Q: The target is the Ubiquitin 3 binding protein But2 C-terminal domain-containing protein from Herpotrichiellaceae, possibly just one domain: MDFIYILLGFFISSVLAQRYIPPKLGADDTGDITKPGPCPAYLPPFPDFEFAHLAIPVSQNKPDTAYPNTLTPYVTPLDVSMIFNFDIPRSRKGQLCVLEFFFPSQSQLSTSNFEFTGAFGEYTFSLSVWGGGAKEGNTTYHNQPLQSNPHSFPRIIHINPGHAWALGSTICAPGRFAVTMSSSNSSLRWFQDWNQCPIGLFITYDPEIP

The starting design is a 70-residue minibinder: MSEFVEVTIKGRTYRARFLDELGMVVLEPVDSEEGRAFLRRAHRVRREKKRAGRPFTPEDLRAVLREVFG

Predicted starting complex, target first:
């Protein structure tokens, strides 16, 4: 049984993870942030979390358009979804990888913000275990990597600002995979950040799960 | 694909599934602290079953939901 998910091909992309430079954290990566008010949740200390090194929108209304990477991910109902590439380093093999979405309220944020229209968000998150994720300048709605992945997280997630959610987990396999986020009824745009309260999509590692 | 299991505890319904071919536990979103506790416990149970040569079943997943959220 263990040999089955070793064969899923996550192993192949470990070299690519080393090319990525984390986005610049706020004004100071050493955490010289005035103590903000409480956050809905916290990340473990760096480097025990991972952020997406590439975030690519795709548009159903412009299904053959390829978009560049963005630092302000966004989703809209019936049109734009976001594809996030995660690169899992070889050193994390065998640990627990947890996919989490952090959504602080505006009053909890000091280094980021978001634009949210609607009473609540209903989002779908889908994983691709093949294809190596999105490619800047190439990936479109029509050729996106997650169309062939039969597995997705449960839908109908009623989310509001002021919360954070654990979406699912697996035993970490090195390599690249993609998560696609889509919306059924609300628009959301945010600046992906963790310099104060984390906001957006992250992988957290638990090294104590063999 | 595995089917979702459900447990209702004090009027709140929790849903999860195990995708055997990927070794993934998927959880209908809950607060990150409780979600992490559930996911950690579910994978520990799976490891114990594997070491004993026994399958990780939907009933095991229900038991973990009740343990963590009950």
């Amino acid at each position: 049984m263990d040999f089955i998910y070793i064969l899923l091909g996550f192993f192949i992309s470990s070299v690519l993870a080393q090319r990525y430079i984390p986005p610049k954290l706020g004004a100071d990566d050493t955490g010289d942030i005035t103590k903000p008010g409480p956050c809905p949740a916290y990340l473990p200390p760096f480097p025990d979390f991972e952020f997406a090194h590439l975030a690519i929108p795709v548009s159903q209304n412009k299904p053959d358009t390829a978009y560049p990477n963005t630092l302000t991910p966004y989703v809209t109902p019936l049109d734009v979804s976001m594809i996030f590439n995660f690169d899992i380093p070889r050193s994390r093999k065998g640990q627990l990888c947890v996919l989490e979405f952090f959504f602080p309220s505006q009053s909890q944020l000091s280094t980021s913000n978001f634009e949210f229209t609607g009473a609540f968000g209903e989002y779908t998150f889908s994983l691709s275990v093949w294809g190596g994720g999105a490619k800047e300048g190439n990936t479109t709605y029509h050729n996106q990597p997650l169309q062939s992945n039969p597995h997705s997280f449960p839908r109908i997630i009623h989310i509001n600002p002021g919360h954070a959610w654990a979406l699912g987990s697996t035993i970490c396999a090195p390599g690249r995979f993609a998560v696609t986020m889509s919306s059924s009824n609300s628009s959301l745009r945010w600046f992906q950040d963790w310099n104060q309260c984390p906001i957006g999509l992250f992988i957290t590692y638990d090294p104590e799960i063999p | 694909m595995s089917e979702f299991v459900e447990v209702t505890i004090k009027g709140r319904t929790y849903r999860a599934r195990f995708l055997d071919e990927l070794g993934m536990v998927v959880l209908e979103p809950v607060d990150s602290e409780e979600g992490r506790a559930f996911l950690r416990r579910a994978h520990r149970v799976r490891r114990e079953k594997k070491r004993a040569g026994r399958p990780f079943t939907p009933e095991d997943l229900r038991a973990v939901l009740r343990e963590v959220f009950g």

How does it sit?

A: Structures and binding effects here all come from computer models, not measurements. The binder's third strand pairs with a target strand, backbone to backbone: binder V25 with S169, L27 with L167, and loop residue V30 with A166. The binder's first helix lies alongside, its R36 and R40 forming salt bridges with target E100 and D206.

Q: The first candidate combines L19A, D20E and R36E. What do the old residues touch?

A: L19 grazes target H151, D20 has no steady partner, and R36 bonds to target E100 and the Y42 backbone. The candidate is a far poorer predicted binder, with no reliable placement. Glutamate facing E100 may be repelled, though no change is isolated.

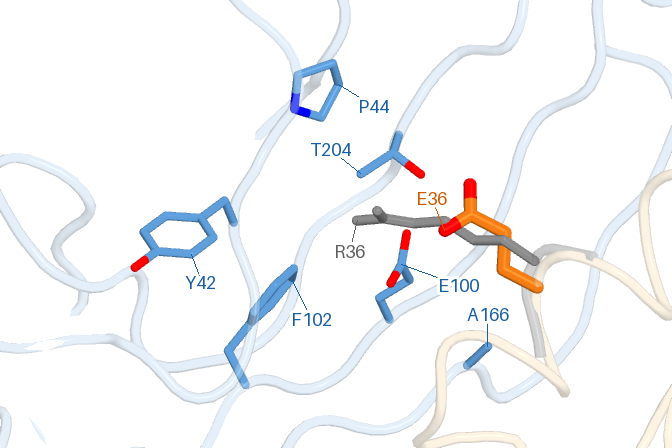
R36E overlaid on the earlier pose near target Y42 and E100, with the old side chain gray, the new one orange and target residues blue. These views use one predicted model apiece and draw its polar contacts as dashes; the text counts only contacts that most of the models share.

Q: What about L22K, H43F and K50N?

A: L22 touches target V129, H151 and T170; H43 nestles against L96, S169 and T170, hydrogen-bonding to S169; K50 is free. The result is a much poorer predicted binder that finds no convincing pose. Phenylalanine cannot make histidine's hydrogen bond, but the other changes could matter too.

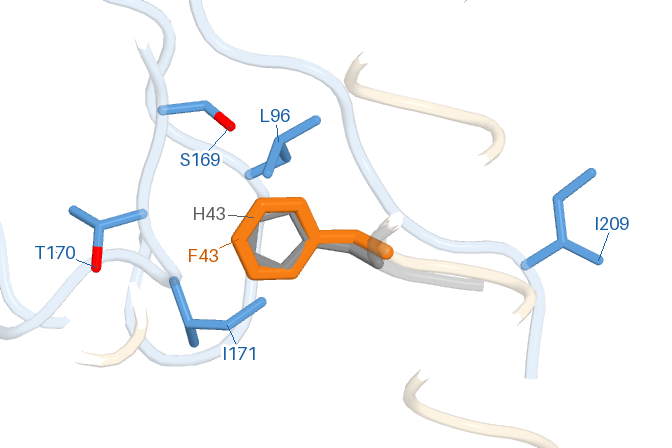
H43F beside target L96, S169 and T170.

Q: And G23S, S32P and R47N?

A: G23's backbone bonds to target T170, S32 hydrogen-bonds to E100, A164 and W165, and R47 rests against P210. This is a better predicted binder and becomes the reference, our best so far. S23 adds contact with target I171, P32 lies against A41, A164 and W165, and N47 bonds to the P210 backbone. Proline often suits the start of a helix, but the credit cannot be divided.

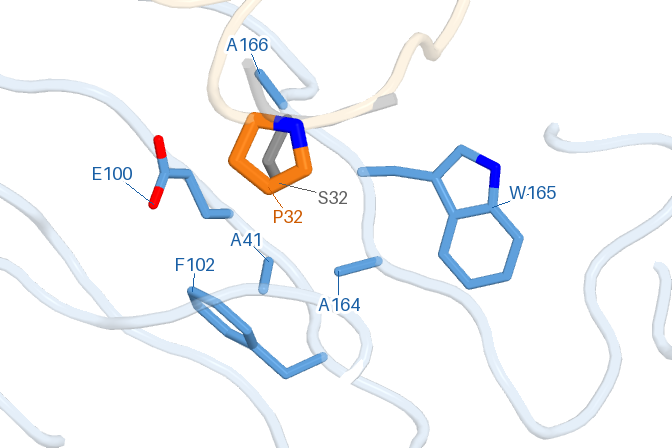
S32P among target A41, A164 and W165.

Q: What does R17Q do?

A: R17, in the second strand, has no lasting target contact in the reference. Predicted binding is about the same, so R17 stays. Glutamine also finds no partner, suggesting that the position contributes little here.

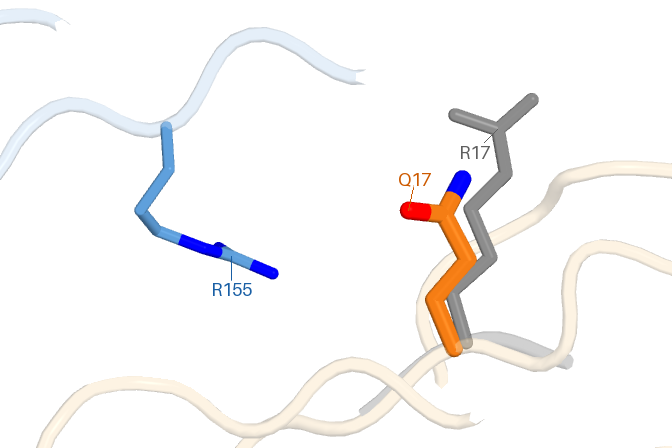
R17Q with target R155.

Q: How about R36H?

A: R36 reaches from the helix to target E100 and the Y42 backbone. Histidine makes a poorer predicted binder. It touches V98 and hydrogen-bonds to E100 and T204, but these bonds apparently cannot replace arginine's salt bridge and longer reach.

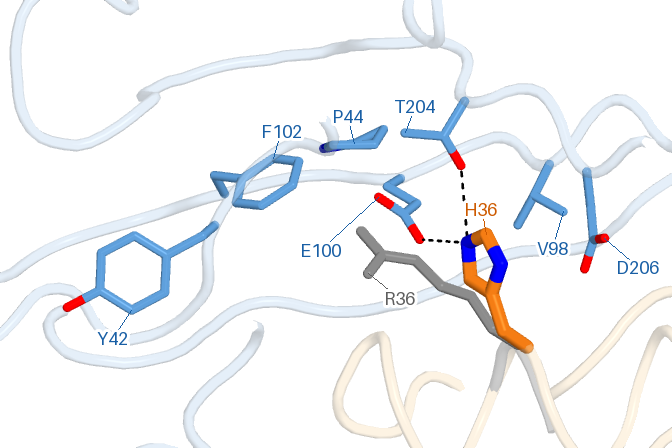
R36H near target Y42, V98, E100 and T204.

Q: Suppose L19K, M24E and R36E come together?

A: L19 skims target H151, M24 lies against L127, F153 and T170, and R36 holds E100 and Y42. The candidate is a far poorer predicted binder, and its position is uncertain. One acid in a greasy patch and another facing E100 are both plausible causes.

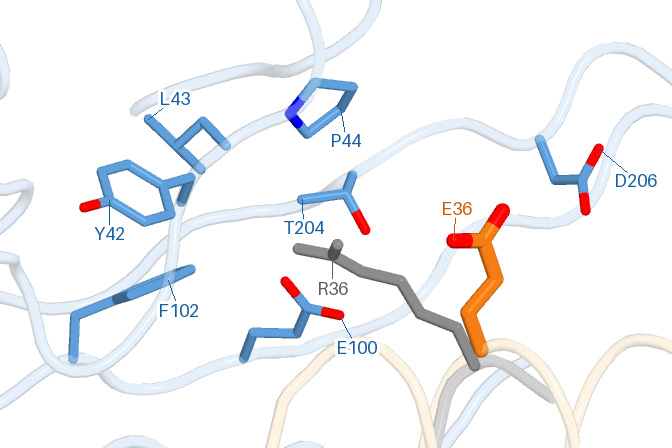
R36E overlaid on the earlier pose near target Y42 and E100.

Q: What happens with S23G?

A: S23, in the third strand, touches target I171 and bonds through its backbone to T170. Restoring glycine gives a better predicted binder and a new reference. The T170 bond remains while the I171 contact goes, so contacts do not explain the gain; perhaps the backbone prefers glycine's flexibility. The earlier improvement therefore seems to come from S32P, R47N or both.

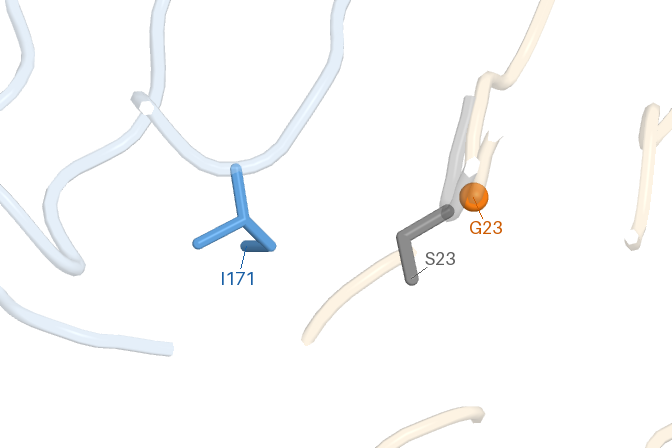
S23G beside target I171.

Q: And R44Y?

A: R44, on the helix, leans against target P210. With tyrosine, the design is a poorer predicted binder. The P210 contact survives, leaving the cause unclear, though a positive charge may suit the neighborhood of target E208.

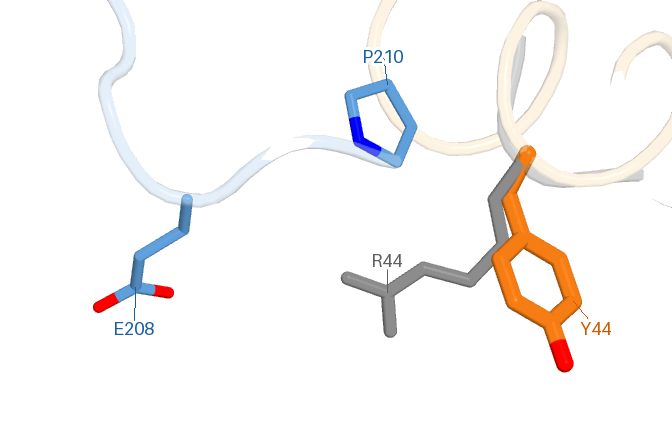
R44Y near target E208 and P210.

Q: What of L27F, D31N and R36K?

A: L27's backbone bonds to target R155 and L167, D31 brushes A164 and A166, and R36 grips E100 and Y42. Together the changes yield a much poorer predicted binder. F27 loses the backbone bonds, N31 remains peripheral, and K36 keeps the salt bridge but misses Y42. Disrupted strand pairing or lysine's shorter reach could be responsible.

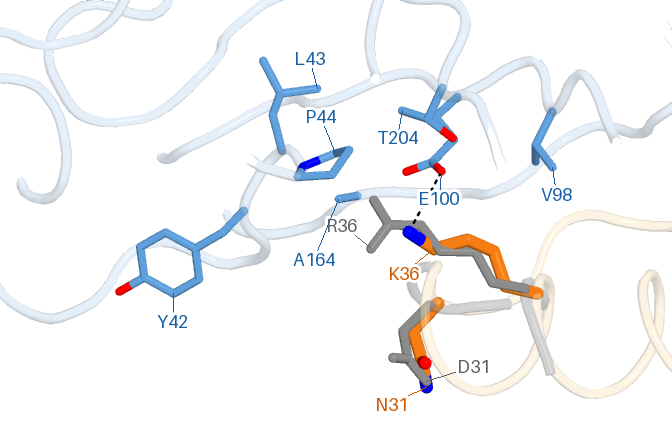
R36K and D31N with target Y42, E100 and A164.

Q: Does L22M matter?

A: Loop residue L22 bonds to target T170 through its backbone. The candidate is neither a better nor a poorer predicted binder, and leucine stays. Methionine keeps that bond, which needs no particular side chain.

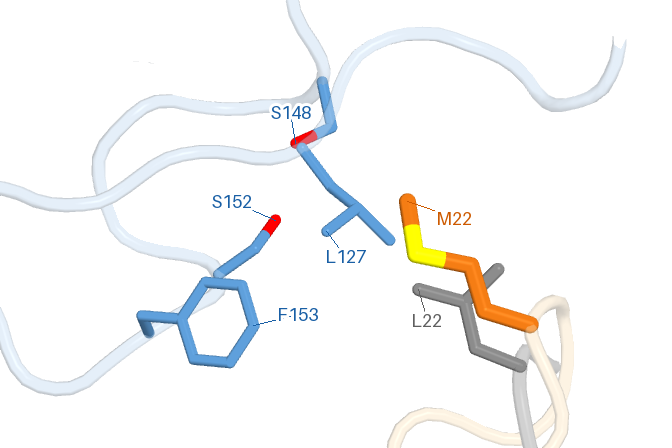
L22M near target L127, S148 and F153.

Q: What about P29E?

A: P29, just past the third strand, sits against target I157 and W165. This is a far better predicted binder, and it becomes the reference. E29 still touches I157 and now hydrogen-bonds to its backbone. Binder E28 gains a salt bridge with target R155, and binder M24 meets P154 and G168, although binder G23 loses its T170 bond. Replacing rigid proline probably lets this stretch settle against the target loop.

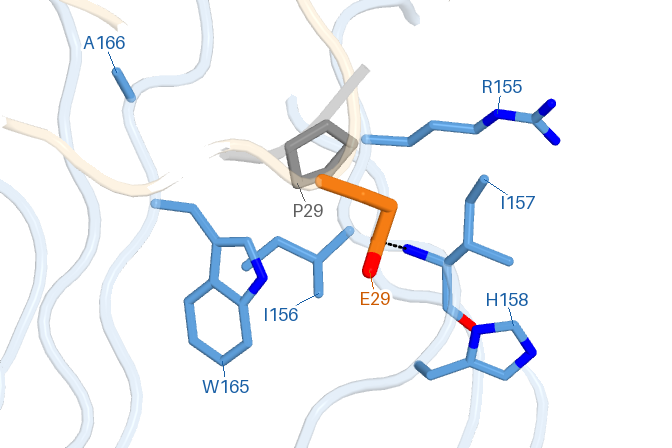
P29E beside target R155, I157 and W165.

Q: And E29F?

A: E29 touches target I157 and bonds to its backbone. Phenylalanine there is a poorer predicted binder. It keeps the contact but loses the hydrogen bond, and binder E28's salt bridge goes too. Merely lacking proline seems insufficient; glutamate's polar end probably helps.

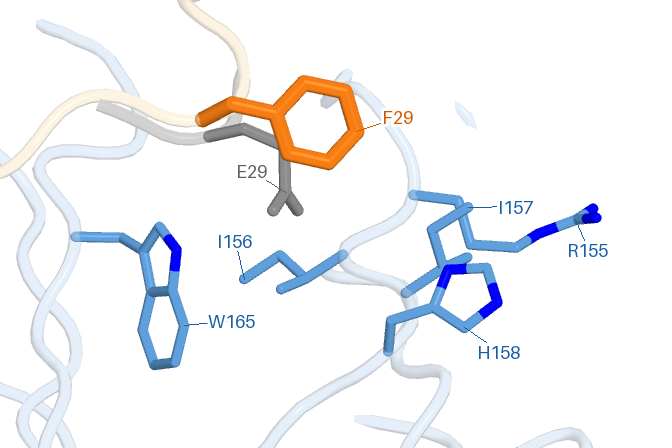
E29F beside target R155 and I157.

Q: How does E28T fare?

A: E28 lies along target R155 and I157, pairing its charge with R155. The change produces a far poorer predicted binder. Threonine touches only P154, and binder M24 loses P154 and G168. The new side chain likely lacks both the reach and the charge required.

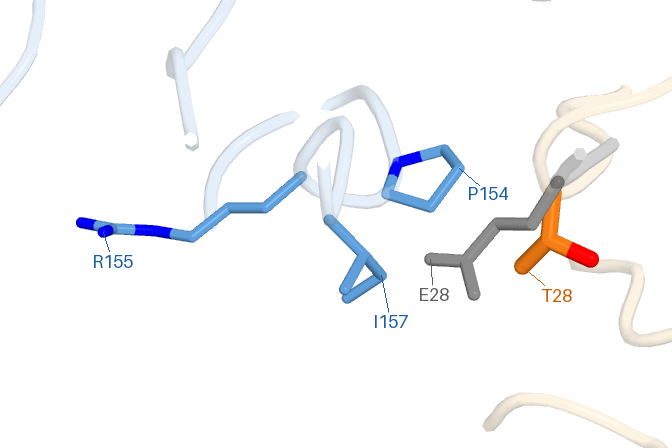
E28T with target P154, R155 and I157.

Q: What does E21L do?

A: Loop residue E21 has no steady partner in the reference. The leucine version is a poorer predicted binder. It makes no contact either, while binder M24 loses P154 and G168 and binder E28 loses I157. The effect looks indirect, and an exposed greasy group may be unfavorable.

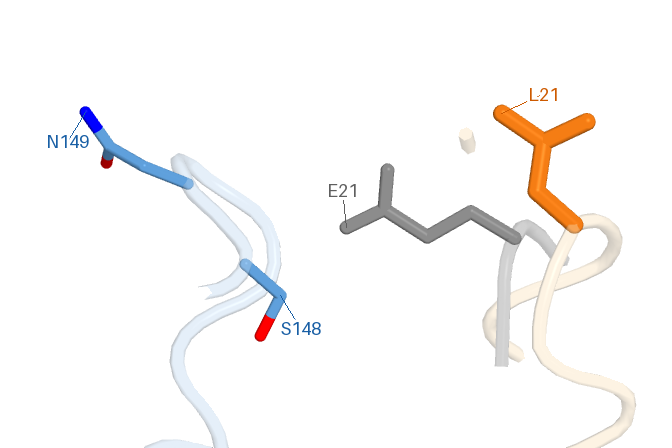
E21L near target S148 and N149.

Q: And L39R?

A: L39 extends from the helix over target G168 and S169. Arginine gives a poorer predicted binder. It touches V98 and S169, but the bonds from binder L27 to L167 and binder E29 to I157 disappear. A long, charged side chain probably crowds the paired strands.

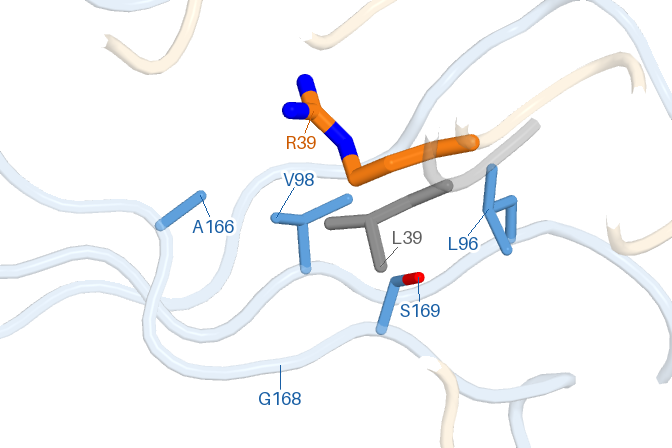
L39R near target V98, G168 and S169.

Q: What about E21H?

A: Again, E21 has no regular target contact. This is about as good a predicted binder as the reference, which stays. Histidine only grazes target P150. Alongside the leucine result, this suggests that polarity matters more here than charge.

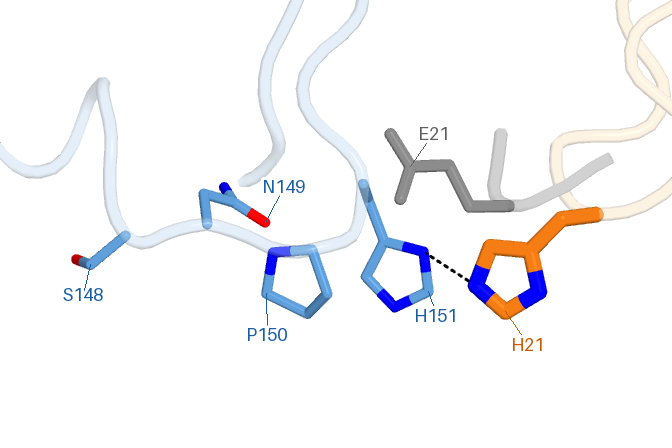
E21H near target P150 and H151.

Q: What if V30L, L39T and R44W are combined?

A: V30 pairs with the target's A166 backbone, L39 covers G168 and S169, and R44 touches P210 and now forms a salt bridge with E208. The combination is a much poorer predicted binder, without a dependable pose. Tryptophan cannot make that bridge and threonine offers less hydrophobic surface, but no single change can be blamed.

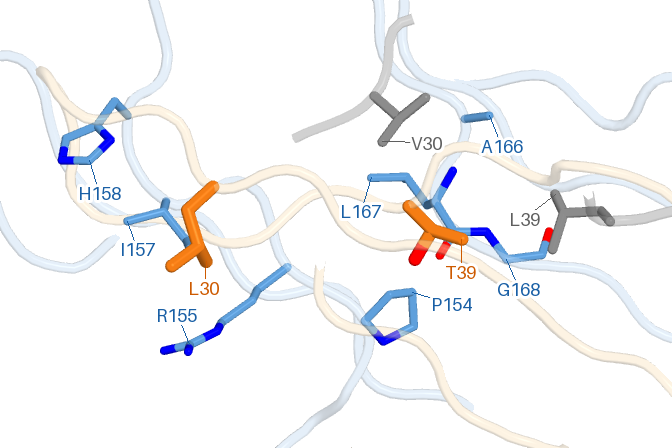
L39T and V30L overlaid on the earlier pose near target A166, L167 and G168.

Q: And E28S?

A: E28 contacts target I157 and forms the salt bridge with R155. Serine leaves a far poorer predicted binder. It holds no steady contact, and binder M24 again loses P154 and G168. As with threonine, a short, neutral side chain seems unable to anchor this edge.

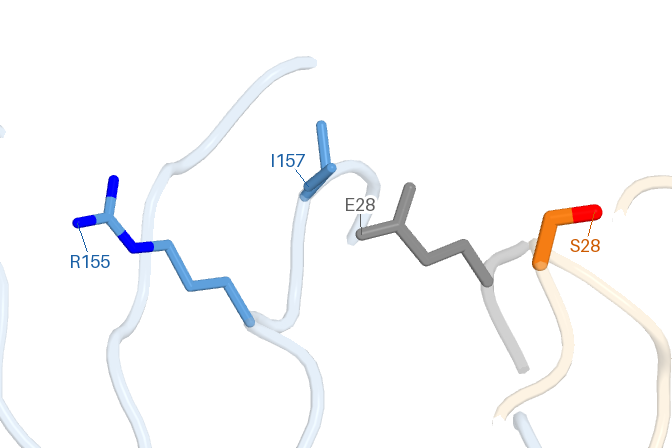
E28S with target R155 and I157.

Q: Which design is best overall?

A: The one carrying P29E, S32P and R47N, a far better predicted binder than the start: MSEFVEVTIKGRTYRARFLDELGMVVLEEVDPEEGRAFLRRAHRVRNEKKRAGRPFTPEDLRAVLREVFG

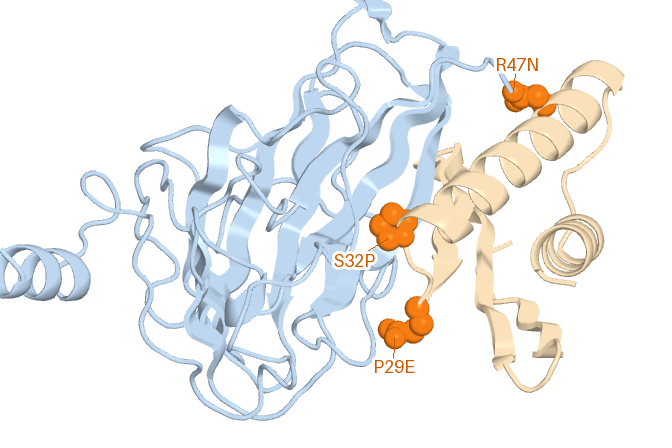
The final complex, target pale blue and binder pale orange, with side chains that differ from the start as orange spheres.

Q: What does this target want from a binder?

A: The predictions favor backbone pairing from binder V25, L27 and V30 to target S169, L167 and A166, with glycine at binder position 23. Beside that pairing, they favor glutamates at binder positions 28 and 29, one for target R155 and the other for the I157 backbone.

On the helix, they favor arginine at 36 for target E100, arginine at 44 near E208, and leucine at 39 over G168 and S169. The best model also uses binder M24 against target L127, R40 against D206 and E208, H43 at S169, P32 beside W165 and N47 at P210, though none is tested alone.

The predictions argue against short, neutral residues at binder position 28, proline or phenylalanine at 29, histidine at 36, arginine at 39, tyrosine at 44 and leucine at 21. An acid facing target E100 also looks risky, though it appears only alongside other changes.